Mutating a minibinder against a Lachnospiraceae anti-sigma factor antagonist

A tryptophan stands out on one helix of this anti-sigma factor antagonist from Lachnospiraceae, next to a tyrosine and a turn away from an arginine. An 88-residue helical minibinder was modeled against this surface. All structures and outcomes were computed rather than measured, so every effect on binding is a prediction.

Target sequence: METTWEVKGEDLFVGISGKLDTMNAMDLDEKFNDIPDEVRNIYFDLDGLIYIASAGLRVLYWANEYTEEKGGTAVLRNVSAEVLEILKITGFKDFVNIE

Starting binder sequence: SEEIRREAKRIMMILRIAAFGGTEEEKEEALRRIKERFGASEELVEALRPLLEELMEIFKEKGEASDEEVREYRERIIEALERFQLNQ

Predicted starting complex, target first:
């Protein structure tokens, strides 16, 4: 799994590719502990993400909760058909913004 | 109420994520997170446990819950919230 992490003012841009499995989700979760206080919006670029495990969904769930507490939004972009089906099965498609 | 319905949607999503994961560890993590995040009483957690176990069986058997099942379980979550969490 490869990730990118870029803060621009109130916006955090997170790129994720490969498989977001349990171990990779733990690493990503640790990065969110260091999120700057000014961040209100999180934009996930999921181009190249081919699978997401339940632990990865938990990370995305809590990222969305963070943005709601800050009065912002979380957005998922470039979601593959395979990952989109997982988001449907778990209810994420109706919970977060998907562009 | 509107707040209880929003909480039920959030709880239902946590349960569906855990059911997708399908393991005992995922189940116990989900219940622990509900207790911590929502300040849920032990009574609420124990009411949600069989719902999650049922959802895990549904996911094991057919890969997902139907729209009707999602609505039914959400209503059961609402009932549990009303019974065990209403006063906080």
């Amino acid at each position: 799994m490869e990730t990118t992490w870029e803060v621009k003012g109130e916006d955090l841009f997170v790129g994720i590719s490969g498989k977001l499995d349990t171990m990779n989700a733990m690493d990503l979760d640790e990065k969110f502990n260091d999120i700057p206080d000014e961040v209100r919006n999180i934009y996930f670029d999921l181009d190249g993400l081919i699978y997401i495990a339940s632990a990865g969904l938990r990370v995305l769930y809590w990222a969305n909760e963070y943005t709601e507490e800050k009065g912002g939004t979380a957005v998922l972009r470039n979601v593959s058909a395979e990952v989109l089906e997982i988001l449907k099965i778990t209810g994420f498609k109706d919970f977060v913004n998907i562009e | 109420s509107e707040e209880i319905r929003r909480e039920a949607k959030r709880i239902m999503m946590i349960l569906r994520i855990a059911a997708f994961g399908g393991t005992e560890e995922e189940k116990e993590e989900a219940l622990r997170r509900i207790k911590e995040r929502f300040g849920a009483s032990e009574e609420l957690v124990e009411a949600l446990r069989p719902l999650l176990e049922e959802l895990m069986e549904i996911f094991k058997e057919k890969g997902e819950a139907s729209d009707e099942e999602v609505r039914e379980y959400r209503e059961r979550i609402i009932e549990a919230l009303e019974r065990f969490q209403l006063n906080q």

The binder's first helix lay across a largely hydrophobic patch formed by the target's Leu57, Tyr61, Ile86, Ile89, Thr90, Phe92 and Phe95. Its second helix faced the target's Ser54, Arg58 and Trp62. Each mutant was built on, and compared with, the best binder so far, called the working design. Mutations always refer to the binder.

Mutant 1. Arg16→Glu + Ile17→Gln + Phe20→Asn altered the first helix. Arg16 had hydrogen-bonded to the backbone of target Ile89, while Ile17 and Phe20 lay against target Leu57 and its neighbors. The complex was predicted to form far less readily, and no reliable pose emerged. Polar groups probably suited the hydrophobic patch poorly, though the separate effects could not be distinguished.

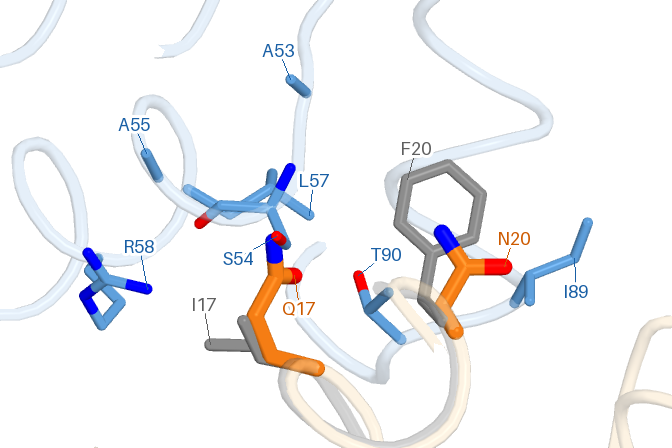
Phe20→Asn and Ile17→Gln superimposed on the working design's pose near target Ser54, Leu57 and Ile89, with old side chains gray, new ones orange and target residues blue. These views use one predicted model apiece and draw its polar contacts as dashes; the text goes by what most predictions agree on, which may be fewer bonds.

Mutant 2. Met13→Asn replaced a first-helix side chain that rested on target Tyr61, Gly91, Phe92 and Phe95. According to the structural model, binding decreased sharply. The binder took a different pose, with Asn13 against target Trp62. A side chain both short and polar presumably could not fill the aromatic pocket.

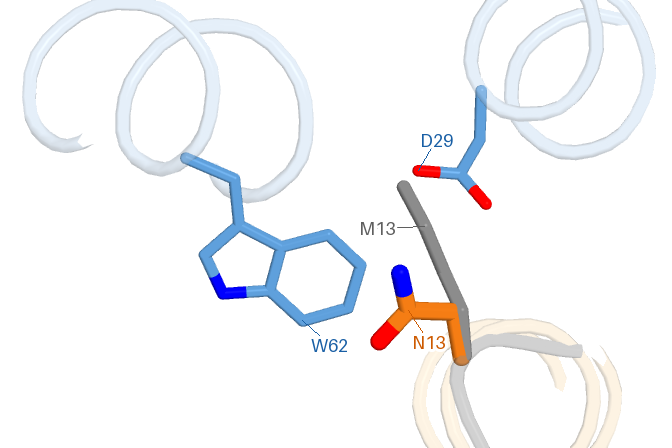
Met13→Asn near target Asp29 and Trp62, with the earlier binder superimposed on the mutant's pose.

Mutant 3. Glu26→Lys reversed a second-helix charge that had formed a salt bridge with target Arg58 and a hydrogen bond with Ser54. The predicted verdict was severe impairment. Lys26 only grazed target Ser54 and Ala55. The binder's Glu29 took up a salt bridge with Arg58, but apparently could not compensate.

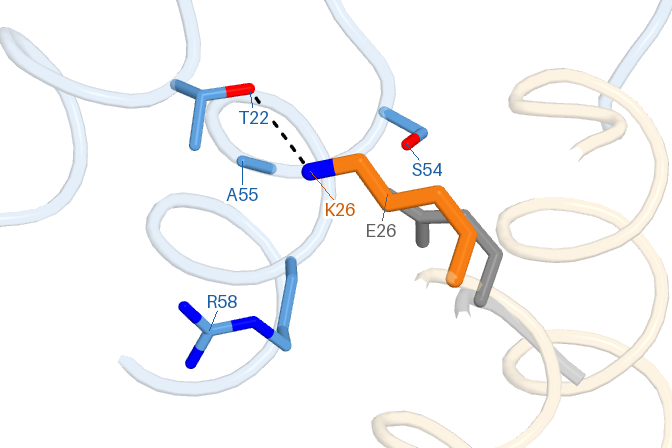
Glu26→Lys beside target Ser54, Ala55 and Arg58.

Mutant 4. Gly21→Asn added a side chain where the first helix just brushed target Ser54. The mutant was expected to bind about as well as before. Asn21 made no lasting contact, and the binder's Glu26 lost its hydrogen bond to Ser54 while Ile17 gained one through its backbone. These shifts may have balanced out, and the mutation was not kept.

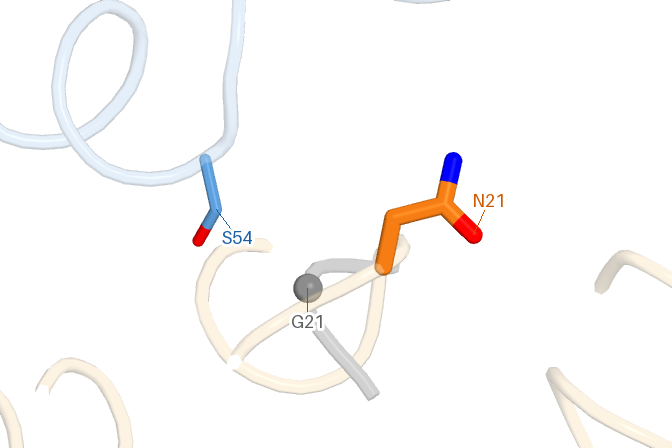
Gly21→Asn beside target Ser54.

Mutant 5. Met13→Gln returned to the pocket of target Tyr61, Gly91, Phe92 and Phe95. Modeled engagement of the target persisted essentially unchanged. Gln13 preserved those contacts and hydrogen-bonded to the backbone of target Thr90. Being longer than asparagine, it could probably reach as methionine did. The working design retained Met13.

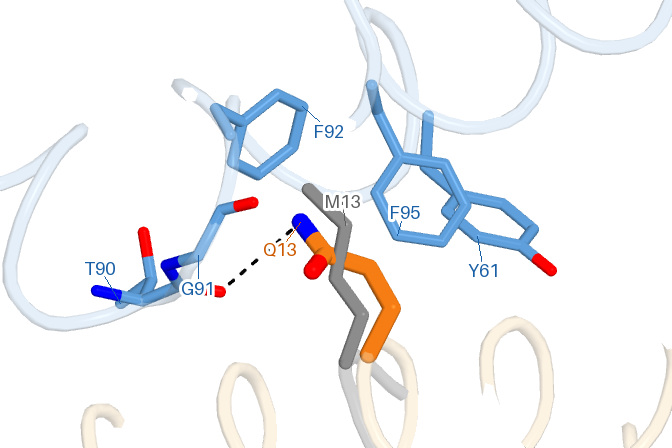
Met13→Gln among target Tyr61, Thr90, Gly91, Phe92 and Phe95.

Mutant 6. Phe20→Asn, now alone, removed the ring that covered target Ser54, Leu57, Ile86, Ile89 and Thr90. The complex was predicted to form far less readily, again without a dependable pose. This mutation was thus enough to reproduce the outcome of mutant 1, probably because a small amide could not replace a broad nonpolar surface.

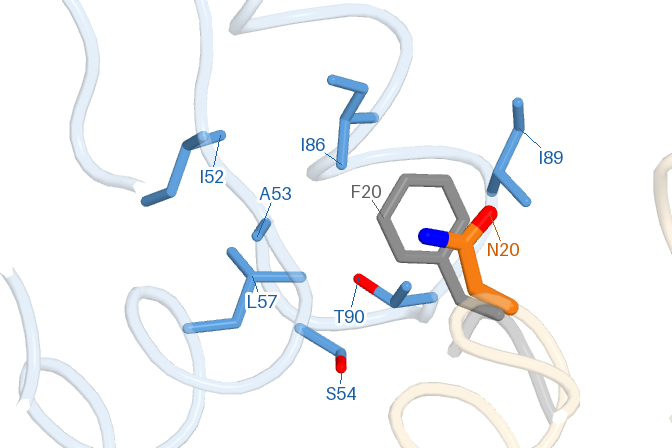
Phe20→Asn near target Ser54, Leu57, Ile86, Ile89 and Thr90.

Mutant 7. Phe59→Trp enlarged a third-helix ring that scarcely reached target Ile89. In the model, binding increased. Trp59 settled against Ile89, suggesting that the larger ring closed a gap, and the binder's Arg10 and Arg16 gained hydrogen bonds to target Tyr61 and Thr90, respectively. This became the working design.

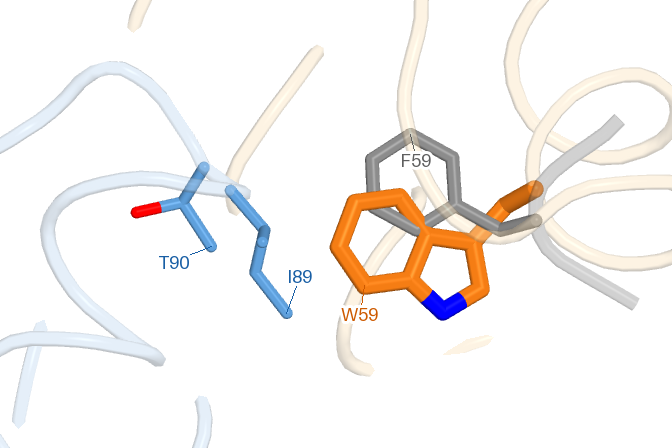
Phe59→Trp beside target Ile89 and Thr90.

Mutant 8. Glu26→Arg replaced the acidic partner of target Ser54 and Arg58. The computed verdict was severe impairment, and no trustworthy pose was found. As with lysine, the likely cause was the exchange of a salt bridge for repulsion from Arg58.

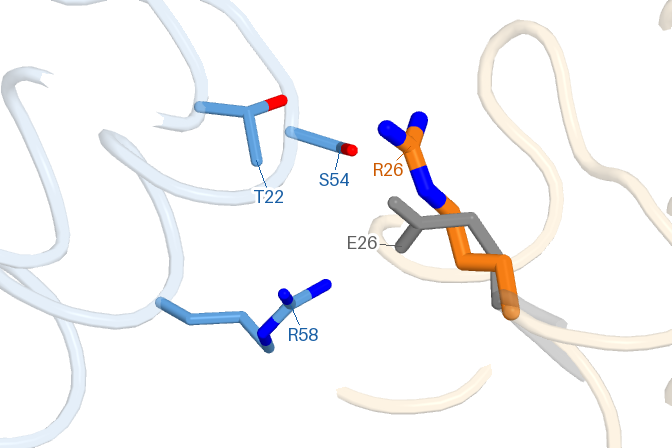
Glu26→Arg superimposed on the working design's pose near target Ser54 and Arg58.

Mutant 9. Met13→Leu + Arg33→Gln + Glu64→Gly changed the pocket methionine, a second-helix arginine close to target Arg58, and a loop residue touching target Ile89. The mutant was expected to bind much as before and was not kept. Leu13 held most of the pocket contacts, Gln33 hydrogen-bonded to target Trp62, and Gly64 lost touch with the target. Gains and losses may have canceled.

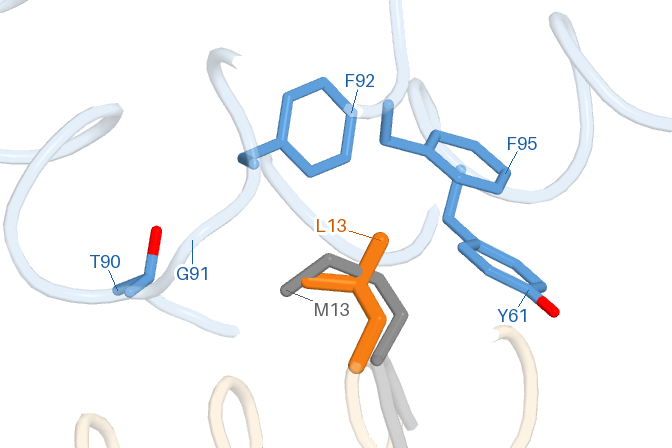
Met13→Leu among target Tyr61, Thr90, Gly91, Phe92 and Phe95.

Mutant 10. Ile17→Val + Glu26→Gln + Glu64→Lys altered contacts with the target's Leu57, Tyr61 and Phe92, with its Ser54 and Arg58, and with its Ile89, respectively. Predicted engagement waned greatly. Val17 no longer reached either aromatic ring, Gln26 formed no salt bridge, and Lys64 still touched Ile89. Either of the first two changes could plausibly have been responsible.

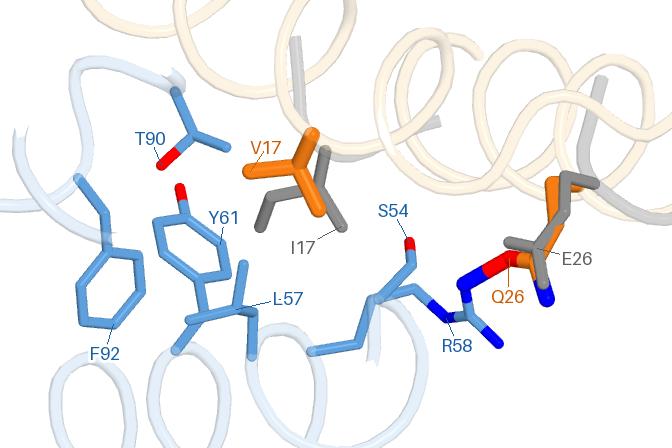
Ile17→Val and Glu26→Gln near target Ser54, Leu57, Arg58, Tyr61 and Phe92.

Mutant 11. Arg33→Gln, by itself, removed the positive charge lying close to target Arg58. The complex was predicted to form more readily. Gln33 lay against target Trp62 and hydrogen-bonded to it, and the binder's Phe38 also reached that ring. A neutral amide probably relieved repulsion while supplying a polar partner, a benefit the other mutations in mutant 9 may have masked. This became the working design.

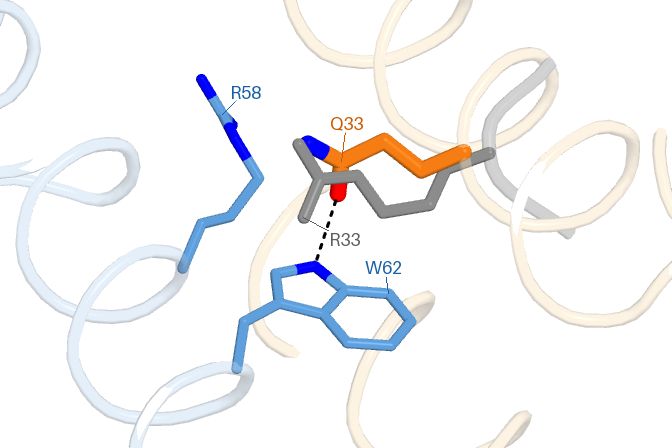
Arg33→Gln near target Arg58 and Trp62.

Mutant 12. Arg16→Gln + Phe20→Trp + Glu64→Gln changed the hydrogen-bond donor to target Thr90, the ring over target Leu57 and Ile86, and the loop contact with target Ile89. Modeled binding decreased sharply. Gln16 lost the hydrogen bond, Trp20 reached target Ile52 but left Thr90, and Gln64 stayed on Ile89. The binder's Ile17 also left target Tyr61. The bulkier ring may have displaced the helix, but its effect was not isolated.

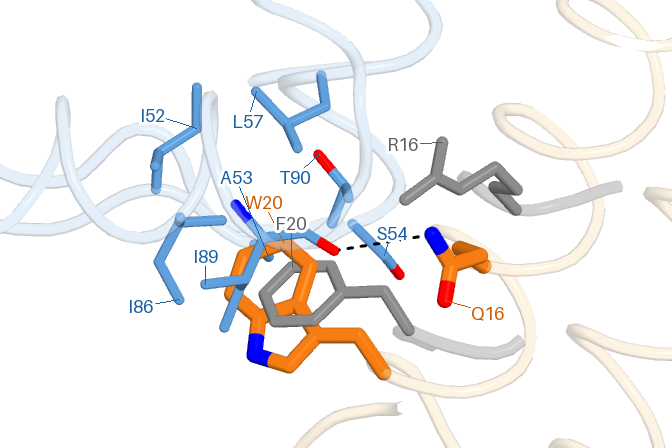
Phe20→Trp and Arg16→Gln near target Ile52, Leu57, Ile86 and Thr90.

Mutant 13. Glu26→Leu + Arg37→Lys + Phe38→Leu altered the second helix at its salt bridge with target Arg58 and its contacts with target Trp62. The predicted verdict was impairment. Lys37 and Leu38 both stayed on Trp62, whereas Leu26 only skimmed target Ser54 and Arg58. The missing carboxylate was the likeliest explanation.

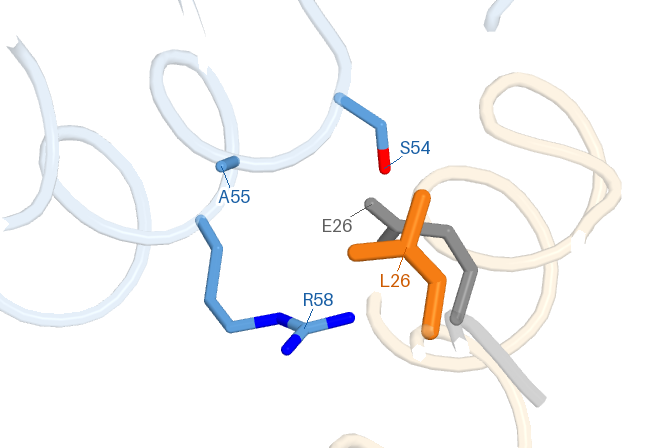
Glu26→Leu beside target Ser54, Ala55 and Arg58.

Mutant 14. Lys9→Glu reversed a first-helix charge in marginal contact with target Phe95. The mutant was expected to bind no differently and was set aside. Glu9 remained just as peripheral, which probably explained why its charge mattered little.

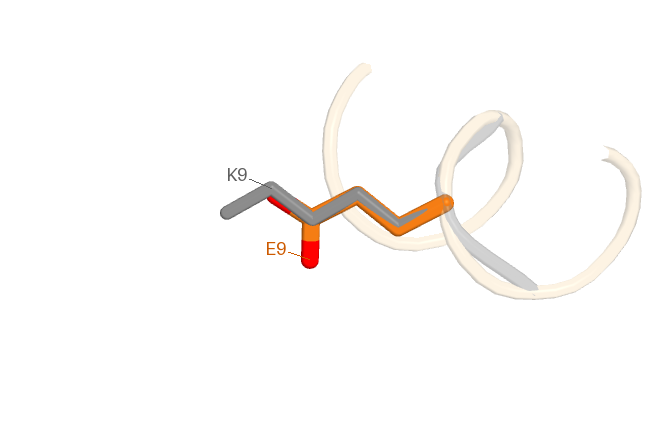
Lys9→Glu, with no target residue near enough to be drawn.

Mutant 15. Phe38→Met put a flexible chain in place of the ring resting on target Trp62. Computed engagement stayed about level, and the mutation was not adopted. Met38 also lay on Trp62, suggesting that this contact did not require an aromatic partner.

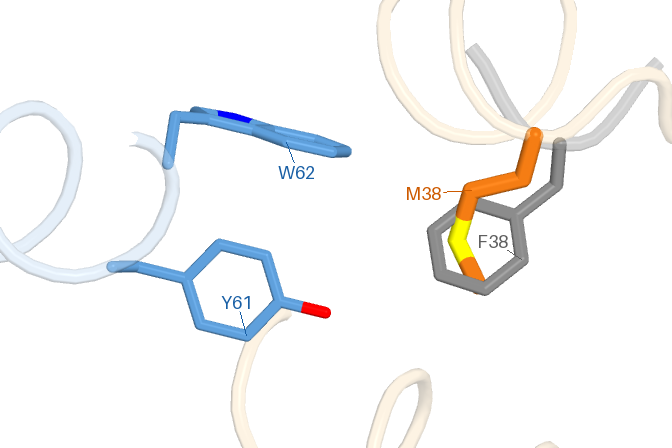
Phe38→Met beside target Tyr61 and Trp62.

Mutant 16. Phe20→Val + Trp59→Phe + Glu64→Lys shrank the ring over target Leu57 and Ile86 and changed the third-helix and loop contacts with target Ile89. The complex was predicted to form less readily. Val20 touched only target Ile89 and Thr90, while Phe59 and Lys64 remained on Ile89. Uncovering Leu57 and Ile86 and undoing the earlier tryptophan gain may both have contributed.

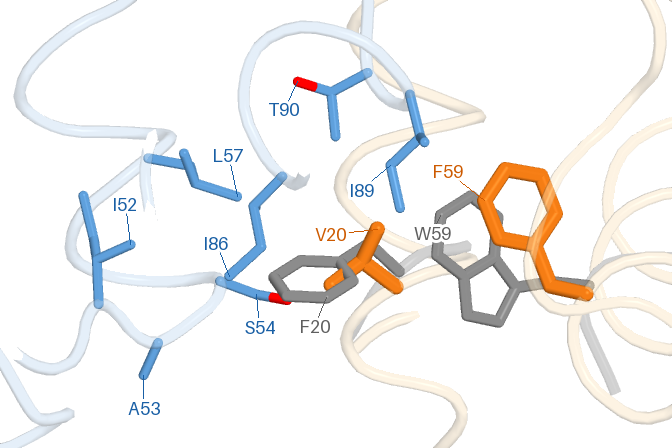
Phe20→Val and Trp59→Phe near target Leu57, Ile86, Ile89 and Thr90.

Mutant 17. Ala30→Thr + Phe38→Met + Glu82→Arg combined a change against target Trp62 with changes in the second and fourth helices at positions lacking stable target contacts. According to the model, binding increased, and this became the working design. Met38 now touched target Tyr61 as well as Trp62, Thr30 grazed target Arg58, and Arg82 stayed clear of the target. Since Phe38→Met alone had been neutral, the gain apparently needed one or both companions, but the contacts did not clearly explain it.

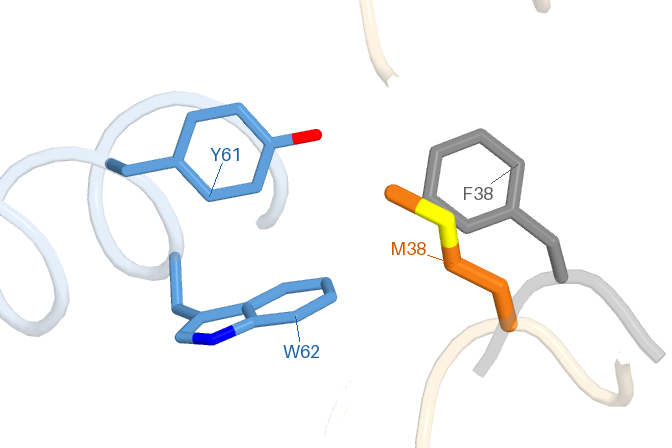
Phe38→Met beside target Tyr61 and Trp62.

Mutant 18. Arg16→Leu removed the side chain that hydrogen-bonded to the backbone of target Thr90. The predicted verdict was no appreciable change, and Arg16 was retained. Leu16 hardly touched Thr90, so the hydrogen bond probably contributed little.

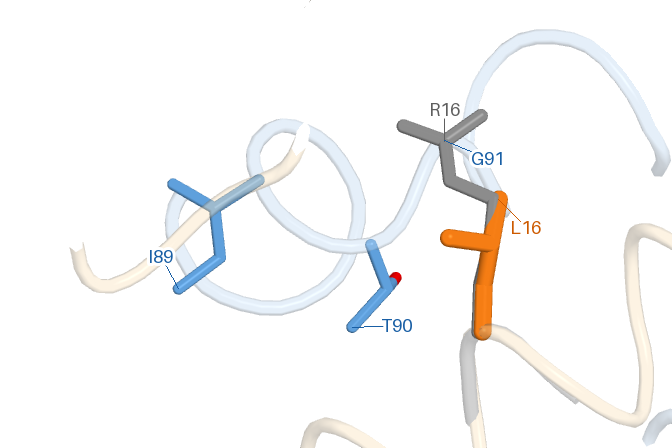
Arg16→Leu near target Ile89, Thr90 and Gly91.

Mutant 19. Phe20→Leu put an aliphatic side chain in place of the ring on target Ser54, Leu57, Ile86 and Thr90. The mutant was expected to bind far worse. Leu20 made only glancing contact with Leu57, Ile86 and Thr90, so hydrophobicity alone seemed insufficient. Size was not the whole explanation either, since the valine-containing mutant 16 had suffered less.

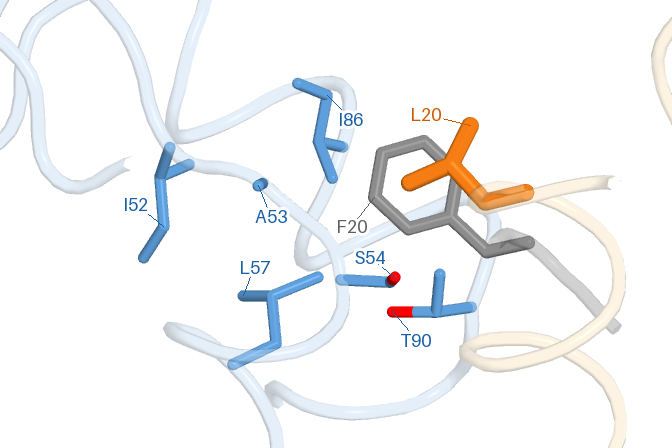
Phe20→Leu near target Ser54, Leu57, Ile86 and Thr90.

The best design overall was mutant 17, which carried Ala30→Thr + Arg33→Gln + Phe38→Met + Phe59→Trp + Glu82→Arg. It had a confidently modeled interface and was predicted to bind far better than the starting binder.

Final binder sequence: SEEIRREAKRIMMILRIAAFGGTEEEKEETLRQIKERMGASEELVEALRPLLEELMEIWKEKGEASDEEVREYRERIIEALRRFQLNQ

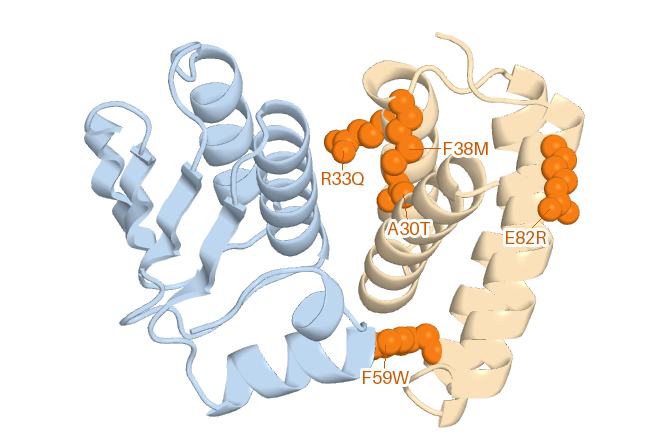
The final complex, with the target pale blue, the binder pale orange and the side chains that differ from the start as orange spheres.

Against this target, the predictions favored a hydrophobic first helix, with Phe20 over target Leu57, Ile86 and Thr90, and Met13 in the pocket of target Tyr61, Phe92 and Phe95, where glutamine also served. Ile17 lay between them and was mutated only in combinations. On the second helix, they favored acidic Glu26 facing target Arg58 and Ser54, neutral Gln33 near Arg58 and Trp62, and methionine or phenylalanine at 38 against Trp62. On the third, they favored the larger ring of Trp59 against target Ile89. Binder positions 9, 16 and 21 each tolerated a substitution. The changes to avoid, by these predictions, were asparagine at 13, loss of the phenylalanine at 20 or the carboxylate at 26, and positive charge at 26 or 33, close to the target's Arg58.